Student: The target is a DUF2442 domain-containing protein from Martelella sp. AD-3: MVSVGRRVPRLAAVEPREGRKLFVRFDDGREKTVDLAPALESRRLYKPLREDDALFRSFRINEYRNAIEWNDALDFSAMWLEALPPSEFTNDDFHSTMERQDRSEP

The starting antibody Fv, numbered sequentially along each chain, is: VH: QVQLQQSGAELMKPGASVKISCKATGYDFTSYEMAWVKQRPGHGLEWIGEIDIEDGETNYNEKFKGKATFTADTSSNTAYMQLSSLTSEDSAVYYCARIDDHDGGLEYWGQGTTLTVSS VL: DIQMTQTTSSLSASLGDRVTISCRASQDVVFALNWYQQKPDGTVKLLIYYNYKLASGVPSRFSGSGSGTDYSLTISNLEQEDIATYFCQQSLRLPFTFGGGTKLEIK

A model of the two together, with the target as the first chain:
């Protein structure tokens, strides 16, 4: 039985980052980058996703935008993504690092 | 019928090591992970970690890294936990339990093994 | 790590009563919450998994409910064999963590 009254978040975009991190945007405009590794480690059924980078990166948002899916066999709900803590890494961190070392300025 | 039969109670001295066994019957041993759980009076239940029986992959609670080591012998359908450098804080009842692949529930439990560490 | 809290450490009730045991998580655990019964002899069994699903062989007088950070185990029509300590456990992510337990006694 699914608990009644909990709003189901919907995914607008999901993009892979390094390792098992995903950038996530919800329909209401919230964004974050989350690390799925501890969640993937919590279930034996996710073992292929832990062991195969290409498989992990092959996810797609399902038709109802309430989960991401892999090969029609595995999924990970938007509710779970919403509950995961944000990662510390951001685009600003990458740009700042690049600016100090590799930036070409006009 | 799934059964997990643990080895008997242990009385140990500080600084020693002990190995607790958990023999599985009634299911395909290599198809599941095995968890280990510690229970001390006043501290409730603590998840020590788990081992995937198929390939030996382990996950340890950070609190128990260096303390606990998991192994398994698929020829005897037995999982093991070794506790090293024993102290009085290791005195507890220890359980093995089979983990469900989908929800992380500890579906079947062993009967428990009491460990007493005293000088 | 996700901290699980059962603020009621012990509870007394009469046979036939409806009893509710509470469990609070330090963050949303998205229904990844399991309940266990430990009998006085040390025997442990899974009662409820994924918040609301009844484990095999568990009487229907046991039920789970809740969402987000707040979860409950309800025992309707309390029976003598329900003398036990009840633990919640989150399985959202490693490391798995348990509540401190609620000991149920029958008057």
């Amino acid at each position: 039985m699914v608990s009644v009254g909990r709003r189901v978040p919907r995914l607008a975009a999901v993009e892979p980052r390094e390792g098992r991190k995903l950038f996530v945007r919800f329909d209401d405009g919230r964004e974050k980058t989350v690390d799925l590794a501890p969640a993937l480690e919590s279930r034996r059924l996710y073992k292929p996703l832990r062991e195969d980078d290409a498989l992990f990166r092959s996810f797609r948002i399902n038709e109802y935008r309430n989960a991401i899916e892999w090969n029609d066999a595995l999924d990970f709900s938007a509710m779970w993504l919403e509950a995961l803590p944000p990662s510390e890494f951001t685009n600003d961190d990458f740009h700042s690092t690049m600016e100090r070392q590799d930036r070409s300025e006009p | 019928q799934v059964q997990l039969q643990q080895s008997g109670a242990e009385l140990m001295k500080p600084g020693a090591s002990v190995k607790i066994s958990c023999k599985a019957t009634g299911y395909d041993f290599t198809s599941y992970e095995m968890a280990w759980v510690k229970q001390r009076p006043g501290h409730g239940l603590e998840w020590i970690g788990e081992i995937d029986i198929e390939d030996g992959e382990t996950n340890y609670n950070e609190k128990f890294k260096g303390k606990a080591t998991f192994t398994a012998d698929t020829s005897s359908n037995t999982a093991y936990m070794q506790l090293s450098s024993l102290t009085s804080e290791d005195s507890a009842v220890y359980y093995c339990a089979r983990i469900d692949d989908h929800d992380g529930g500890l579906e079947y439990w062993g009967q428990g093994t009491t460990l007493t560490v005293s000088s | 790590d996700i901290q699980m809290t059962q603020t009621t450490s012990s509870l007394s009730a009469s046979l036939g009563d409806r009893v509710t045991i509470s469990c609070r998580a330090s963050q949303d655990v998205v229904f990844a919450l399991n309940w266990y019964q430990q009998k006085p002899d040390g025997t442990v069994k899974l009662l409820i998994y994924y918040n609301y699903k009844l484990a095999s062989g568990v009487p229907s007088r046991f039920s789970g409910s809740g969402s987000g950070t707040d979860y409950s185990l309800t025992i309707s029509n309390l029976e003598q064999e329900d003398i036990a300590t009840y633990f919640c456990q989150q399985s959202l992510r490693l490391p798995f963590t348990f509540g401190g337990g609620t000991k149920l006694e029958i008057k």

Tutor: Every structure and binding effect we discuss is inferred by computation rather than observed.

Student: Light Tyr52, in CDR-L2, only grazes target Val2. Is predicted binding lost with Tyr52Asp?

Tutor: No, it's gained, and this variant becomes the incumbent, our best so far. The aspartate has no stable target contact, so the contacts don't explain the gain.

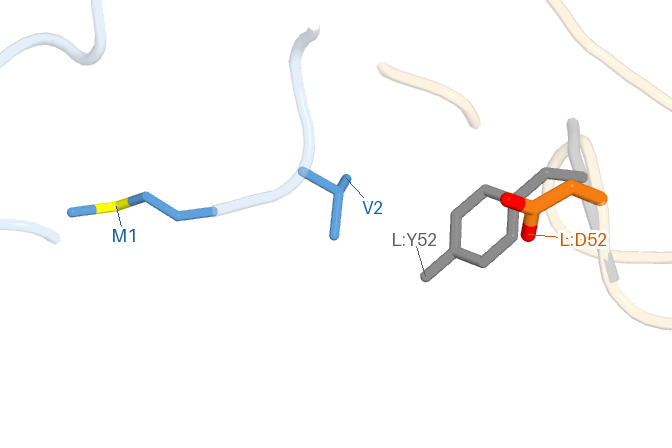
Light Tyr52Asp with target Met1 and Val2, showing the old side chain in gray, the new in orange and the target's residues in blue. These views use one predicted model apiece and draw its polar contacts as dashes; the text follows the consensus of the predictions, so the two can differ.

Student: Heavy Gly104, in CDR-H3, brushes target Ser42 and Arg43. Could you help me understand how Gly104Asp affects recognition?

Tutor: Predicted recognition suffers greatly. The aspartate forms a salt bridge with Arg43, and the light chain gains contacts with target Trp80 and Ser42. But heavy His102 loses its hold on target Arg43 and Leu45, and heavy Asp52 stops resting against target Arg44. Adding a side chain probably displaces the loop.

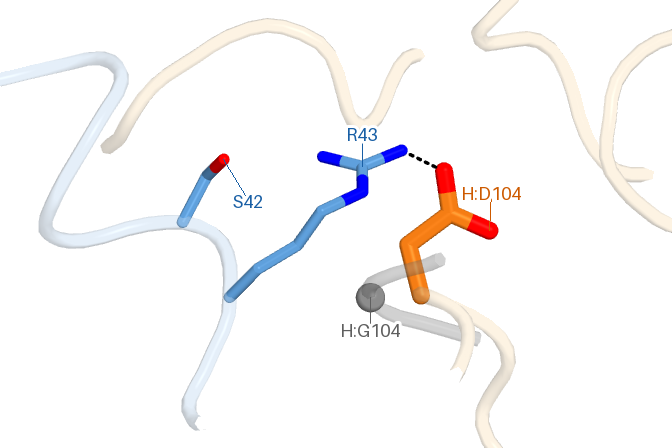
Heavy Gly104Asp with target Ser42 and Arg43.

Student: Light Val30, in CDR-L1, rests against target Met79. True or false: relative to the incumbent, Val30Trp would favor binding.

Tutor: False; it is predicted to disfavor binding strongly. The model no longer places the antibody reliably, so the new contacts are uncertain. Tryptophan may simply be too big here.

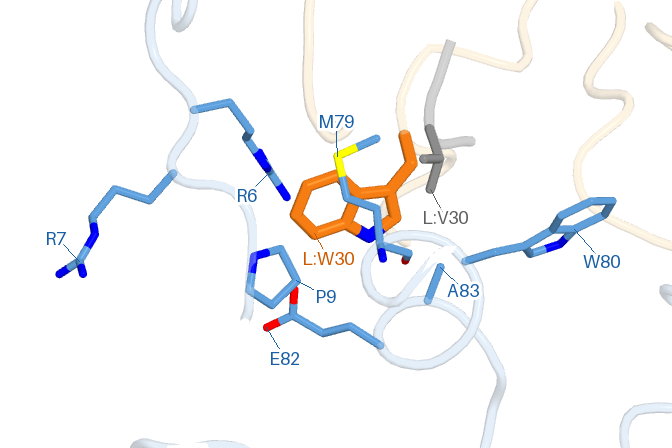
Light Val30Trp with target residues including Arg6, Met79, Trp80 and Ala83.

Student: Light Leu92, in CDR-L3, leans on target Trp80 and hydrogen-bonds to it through its own backbone. In the model, does Leu92Phe tighten or loosen the complex?

Tutor: Neither; the modelled complex is about as tight, so leucine stays. The ring reaches target Trp80, Ala83 and Leu84, but the hydrogen bond disappears, perhaps cancelling the benefit.

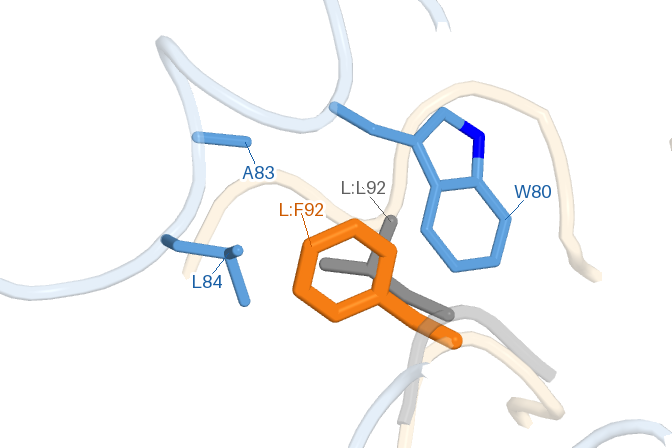
Light Leu92Phe with target Trp80, Ala83 and Leu84.

Student: Next door, light Arg93 lies against target Pro38 and Pro85. Is binding lost with Arg93Ile?

Tutor: No, the prediction is a gain, making this the incumbent. Isoleucine sits on target Pro38 and Ala39, a nonpolar patch that plausibly suits it better than a charged residue. Heavy Asp101 also gains a salt bridge with target Arg44, and the backbone hydrogen bond of light Leu92 switches from target Trp80 to Ser42.

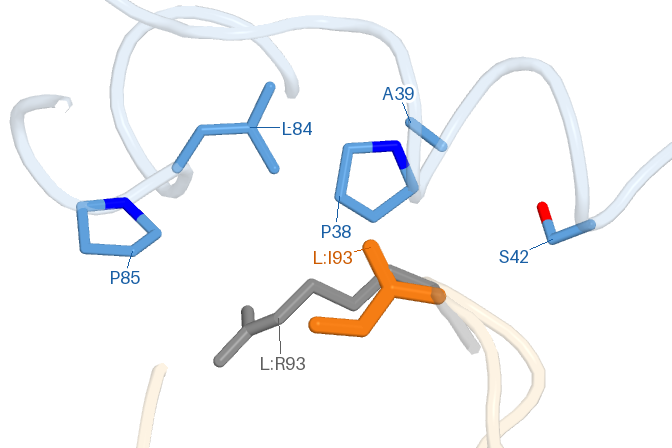
Light Arg93Ile with target Pro38, Ala39, Ser42, Leu84 and Pro85.

Student: So light Leu92 now bonds to Ser42 while still touching Trp80. What does Leu92Phe do to recognition in this setting?

Tutor: Predicted recognition improves, and phenylalanine joins the incumbent. It spreads across target Trp80, Ala83 and Leu84 while keeping the Ser42 bond. The broader hydrophobic contact now seems to come without sacrificing a hydrogen bond, so a substitution's value can depend on its neighbors.

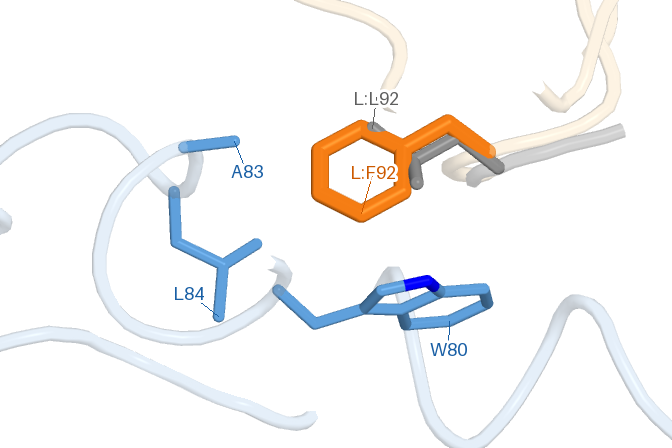
Light Leu92Phe, in the light Ile93 background, with target Trp80, Ala83 and Leu84.

Student: Light Phe31, in CDR-L1, lies along target Arg6. True or false: Phe31Asp would favor binding.

Tutor: False; predicted binding is essentially unaffected, and the incumbent stands. Aspartate makes no lasting contact, even with that arginine, which suggests the ring contributes little.

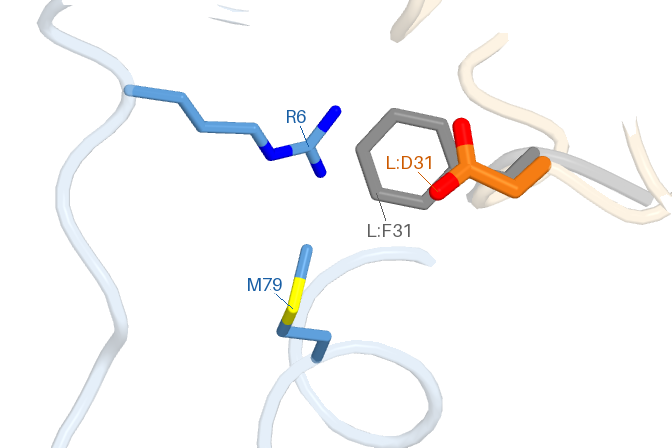
Light Phe31Asp with target Arg6 and Met79.

Student: Heavy His102, in CDR-H3, touches target Leu45, and its backbone hydrogen-bonds to target Arg43. Does His102Glu tighten or loosen the modelled complex?

Tutor: Neither, so histidine stays. Glutamate keeps both contacts, and a backbone bond presumably depends little on the side chain.

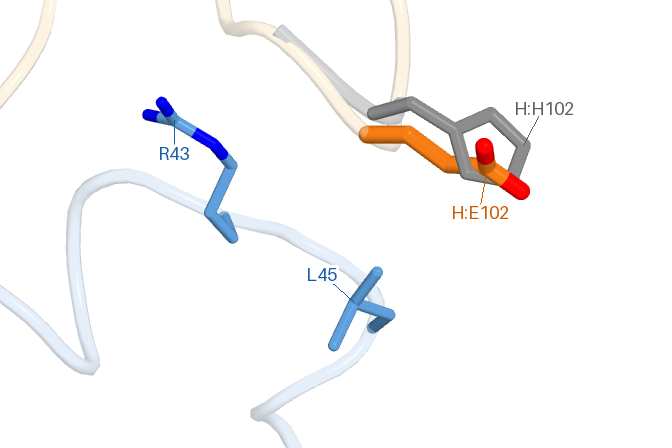
Heavy His102Glu with target Arg43 and Leu45.

Student: Heavy Thr30, in CDR-H1, scarcely reaches target Arg44. Is binding lost with Thr30Val?

Tutor: No, it's preserved in the prediction, with no gain to carry forward. Valine's backbone hydrogen-bonds to Arg44, apparently adding little where other residues already hold that arginine.

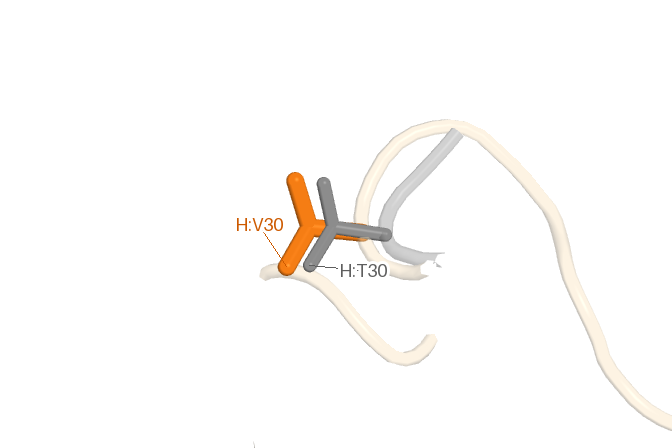
Heavy Thr30Val, with no target residue near enough to draw.

Student: Light Phe92 covers target Trp80, Ala83 and Leu84, with its backbone bonded to target Ser42. Help me understand the effect of Phe92Tyr on recognition.

Tutor: Recognition is predicted to suffer, so phenylalanine stays. Tyrosine keeps those contacts and adds hydrogen bonds to the backbone of Trp80 and Leu84, so the contacts alone don't explain the decline. Perhaps burying the hydroxyl costs more than its bonds repay.

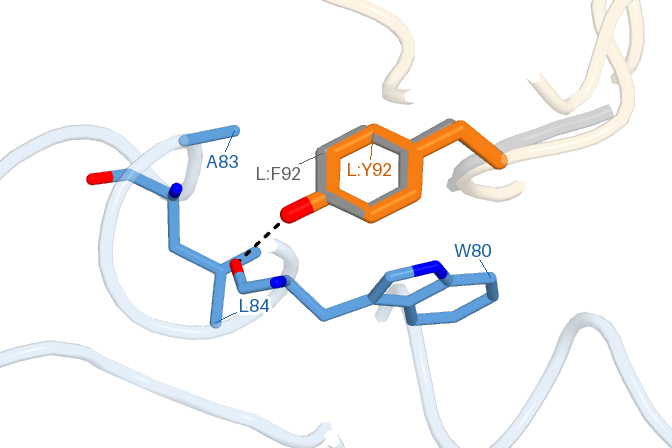
Light Phe92Tyr with target Trp80, Ala83 and Leu84.

Student: Heavy Asp52, in CDR-H2, nestles against target Arg44 and forms salt bridges with it and target Lys47. True or false: Asp52Gly would favor binding.

Tutor: False; the model strongly disfavors it. Glycine keeps none of those contacts, and heavy Glu57 also loses its salt bridge with Lys47. The aspartate likely anchors an acidic cluster facing this basic stretch.

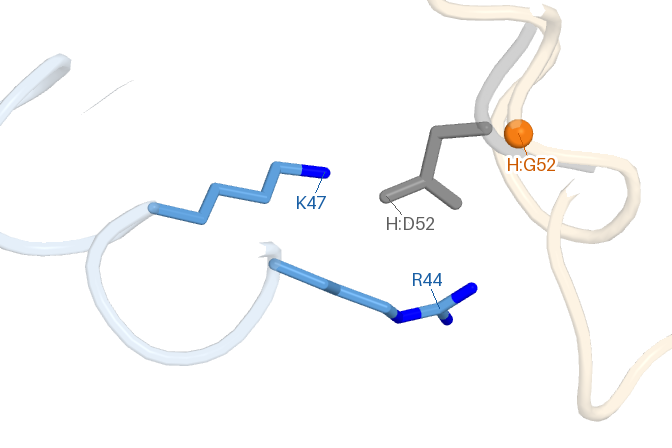
Heavy Asp52Gly with target Arg44 and Lys47.

Student: Back at light Phe31, which lies along target Arg6, does Phe31Trp tighten or loosen the complex?

Tutor: Neither; computed binding is about the same, and the incumbent holds. Tryptophan touches target Met79 instead. With aspartate also tolerated, this position seems undemanding.

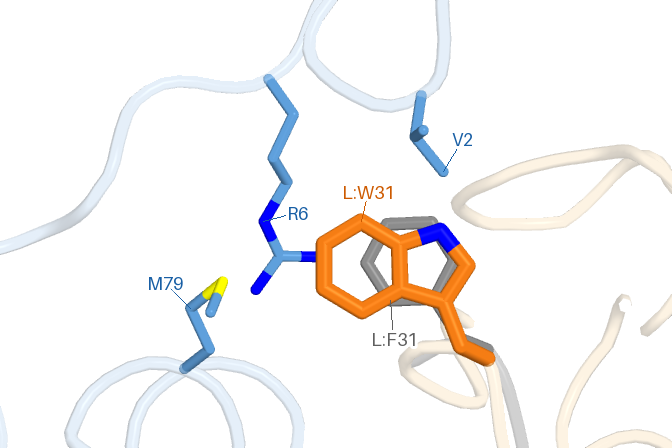
Light Phe31Trp with target Val2, Arg6 and Met79.

Student: Heavy Tyr32, in CDR-H1, just skims target Arg44. Is binding lost with Tyr32Trp?

Tutor: No, predicted binding is preserved, and we keep tyrosine. Tryptophan's contact with Arg44 is just as faint, so the larger ring seems to add nothing.

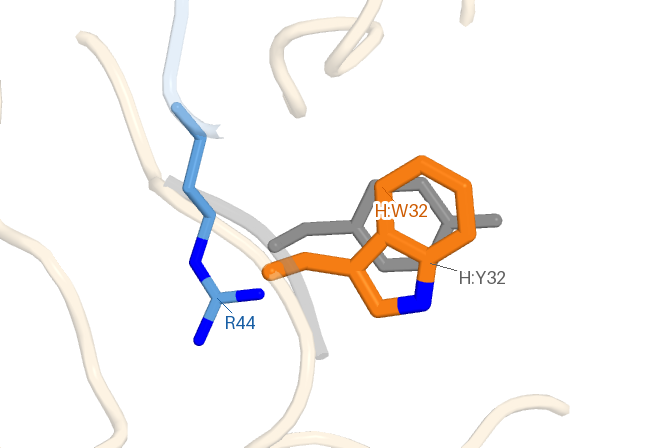
Heavy Tyr32Trp with target Arg44.

Student: Heavy His102 still meets target Leu45 and bonds to target Arg43. I wonder how His102Tyr affects recognition.

Tutor: Recognition looks essentially the same in the model, so histidine remains. Tyrosine makes the same two contacts, as glutamate does, suggesting that backbone placement matters more here than charge or aromaticity.

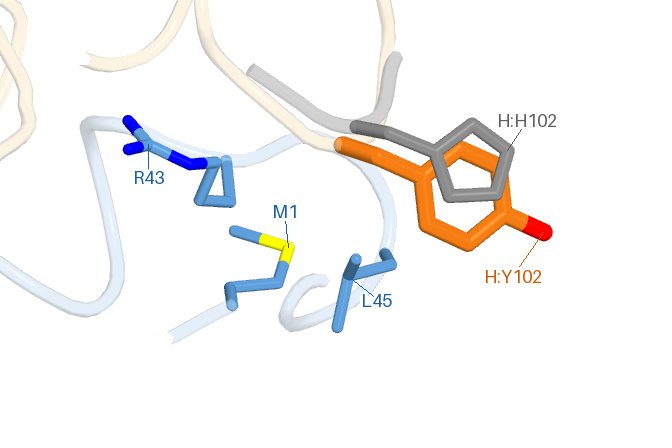
Heavy His102Tyr with target Met1, Arg43 and Leu45.

Student: Consider heavy Asp52 again, with its salt bridges to target Arg44 and Lys47. True or false: Asp52Pro would favor binding.

Tutor: False; predicted binding falls sharply. Proline has no dependable contact with the target. Since flexible glycine and rigid proline both fare so badly, the missing carboxylate is the likely common cause.

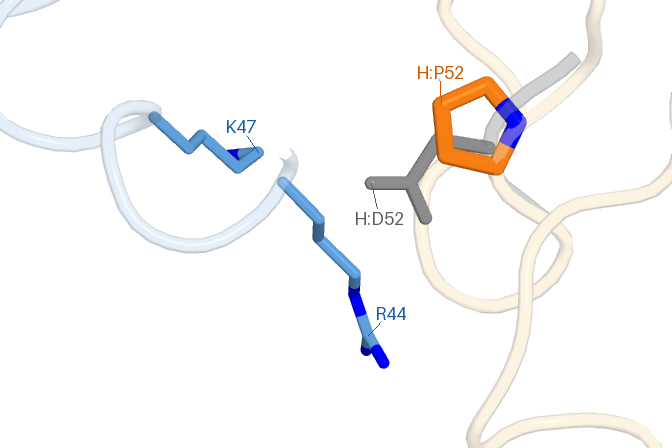
Heavy Asp52Pro with target Arg44 and Lys47.

Student: Heavy Gly104 only brushes target Ser42 and Arg43. In the model, does Gly104Trp tighten or loosen the complex?

Tutor: It loosens the modelled complex, and glycine stays. Tryptophan presses against Arg43, but heavy His102 loses its backbone bond to that residue and heavy Asp101 loses close contact with target Arg44. Aspartate breaks the same bond, so the loop probably needs glycine's small size or backbone freedom.

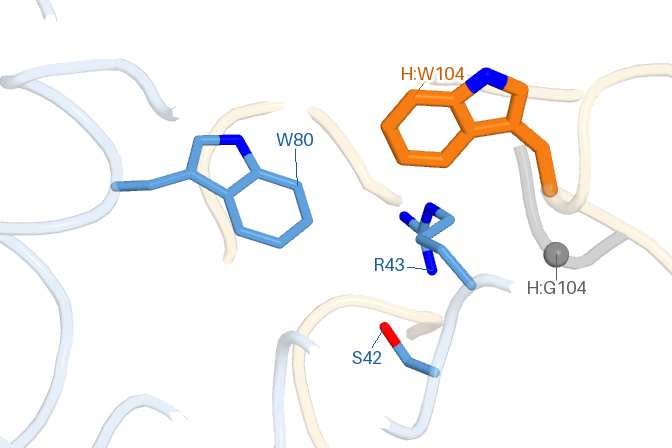
Heavy Gly104Trp with target Ser42, Arg43 and Trp80.

Student: Which design is best overall?

Tutor: The one carrying light Tyr52Asp, Arg93Ile and Leu92Phe. It is predicted to bind far better than the start, with a confidently modelled interface.

Its sequence is: VH: QVQLQQSGAELMKPGASVKISCKATGYDFTSYEMAWVKQRPGHGLEWIGEIDIEDGETNYNEKFKGKATFTADTSSNTAYMQLSSLTSEDSAVYYCARIDDHDGGLEYWGQGTTLTVSS VL: DIQMTQTTSSLSASLGDRVTISCRASQDVVFALNWYQQKPDGTVKLLIYYNDKLASGVPSRFSGSGSGTDYSLTISNLEQEDIATYFCQQSFILPFTFGGGTKLEIK

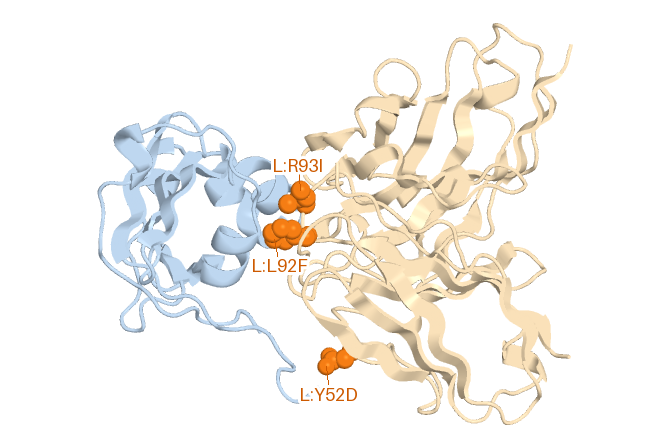
The whole final complex, with the target in pale blue, the binder in pale orange and the side chains that differ from the start as orange spheres.

Student: What does this target want from a binder?

Tutor: The predictions favor acidic side chains facing target Arg44, Lys47 and Arg50. Heavy Asp52 appears central, with heavy Glu54, Asp55 and Glu57 supplying further salt bridges. They also favor glycine at heavy 104, which seems to let the backbone of heavy 102 reach target Arg43.

On the light chain, they favor nonpolar residues: isoleucine at 93 against target Pro38 and Ala39, phenylalanine alongside it at 92 against target Trp80, Ala83 and Leu84, and compact valine at 30 against target Met79. Aspartate at light 52 is favored too, without a contact to explain it. Light 31 and heavy 30, 32 and 102 tolerate the substitutions tried but gain nothing.

The predictions argue against removing the charge at heavy 52, adding a side chain at heavy 104, putting tryptophan at light 30, or adding a hydroxyl to the ring at light 92. An extra salt bridge or hydrogen bond does not by itself improve predicted binding here.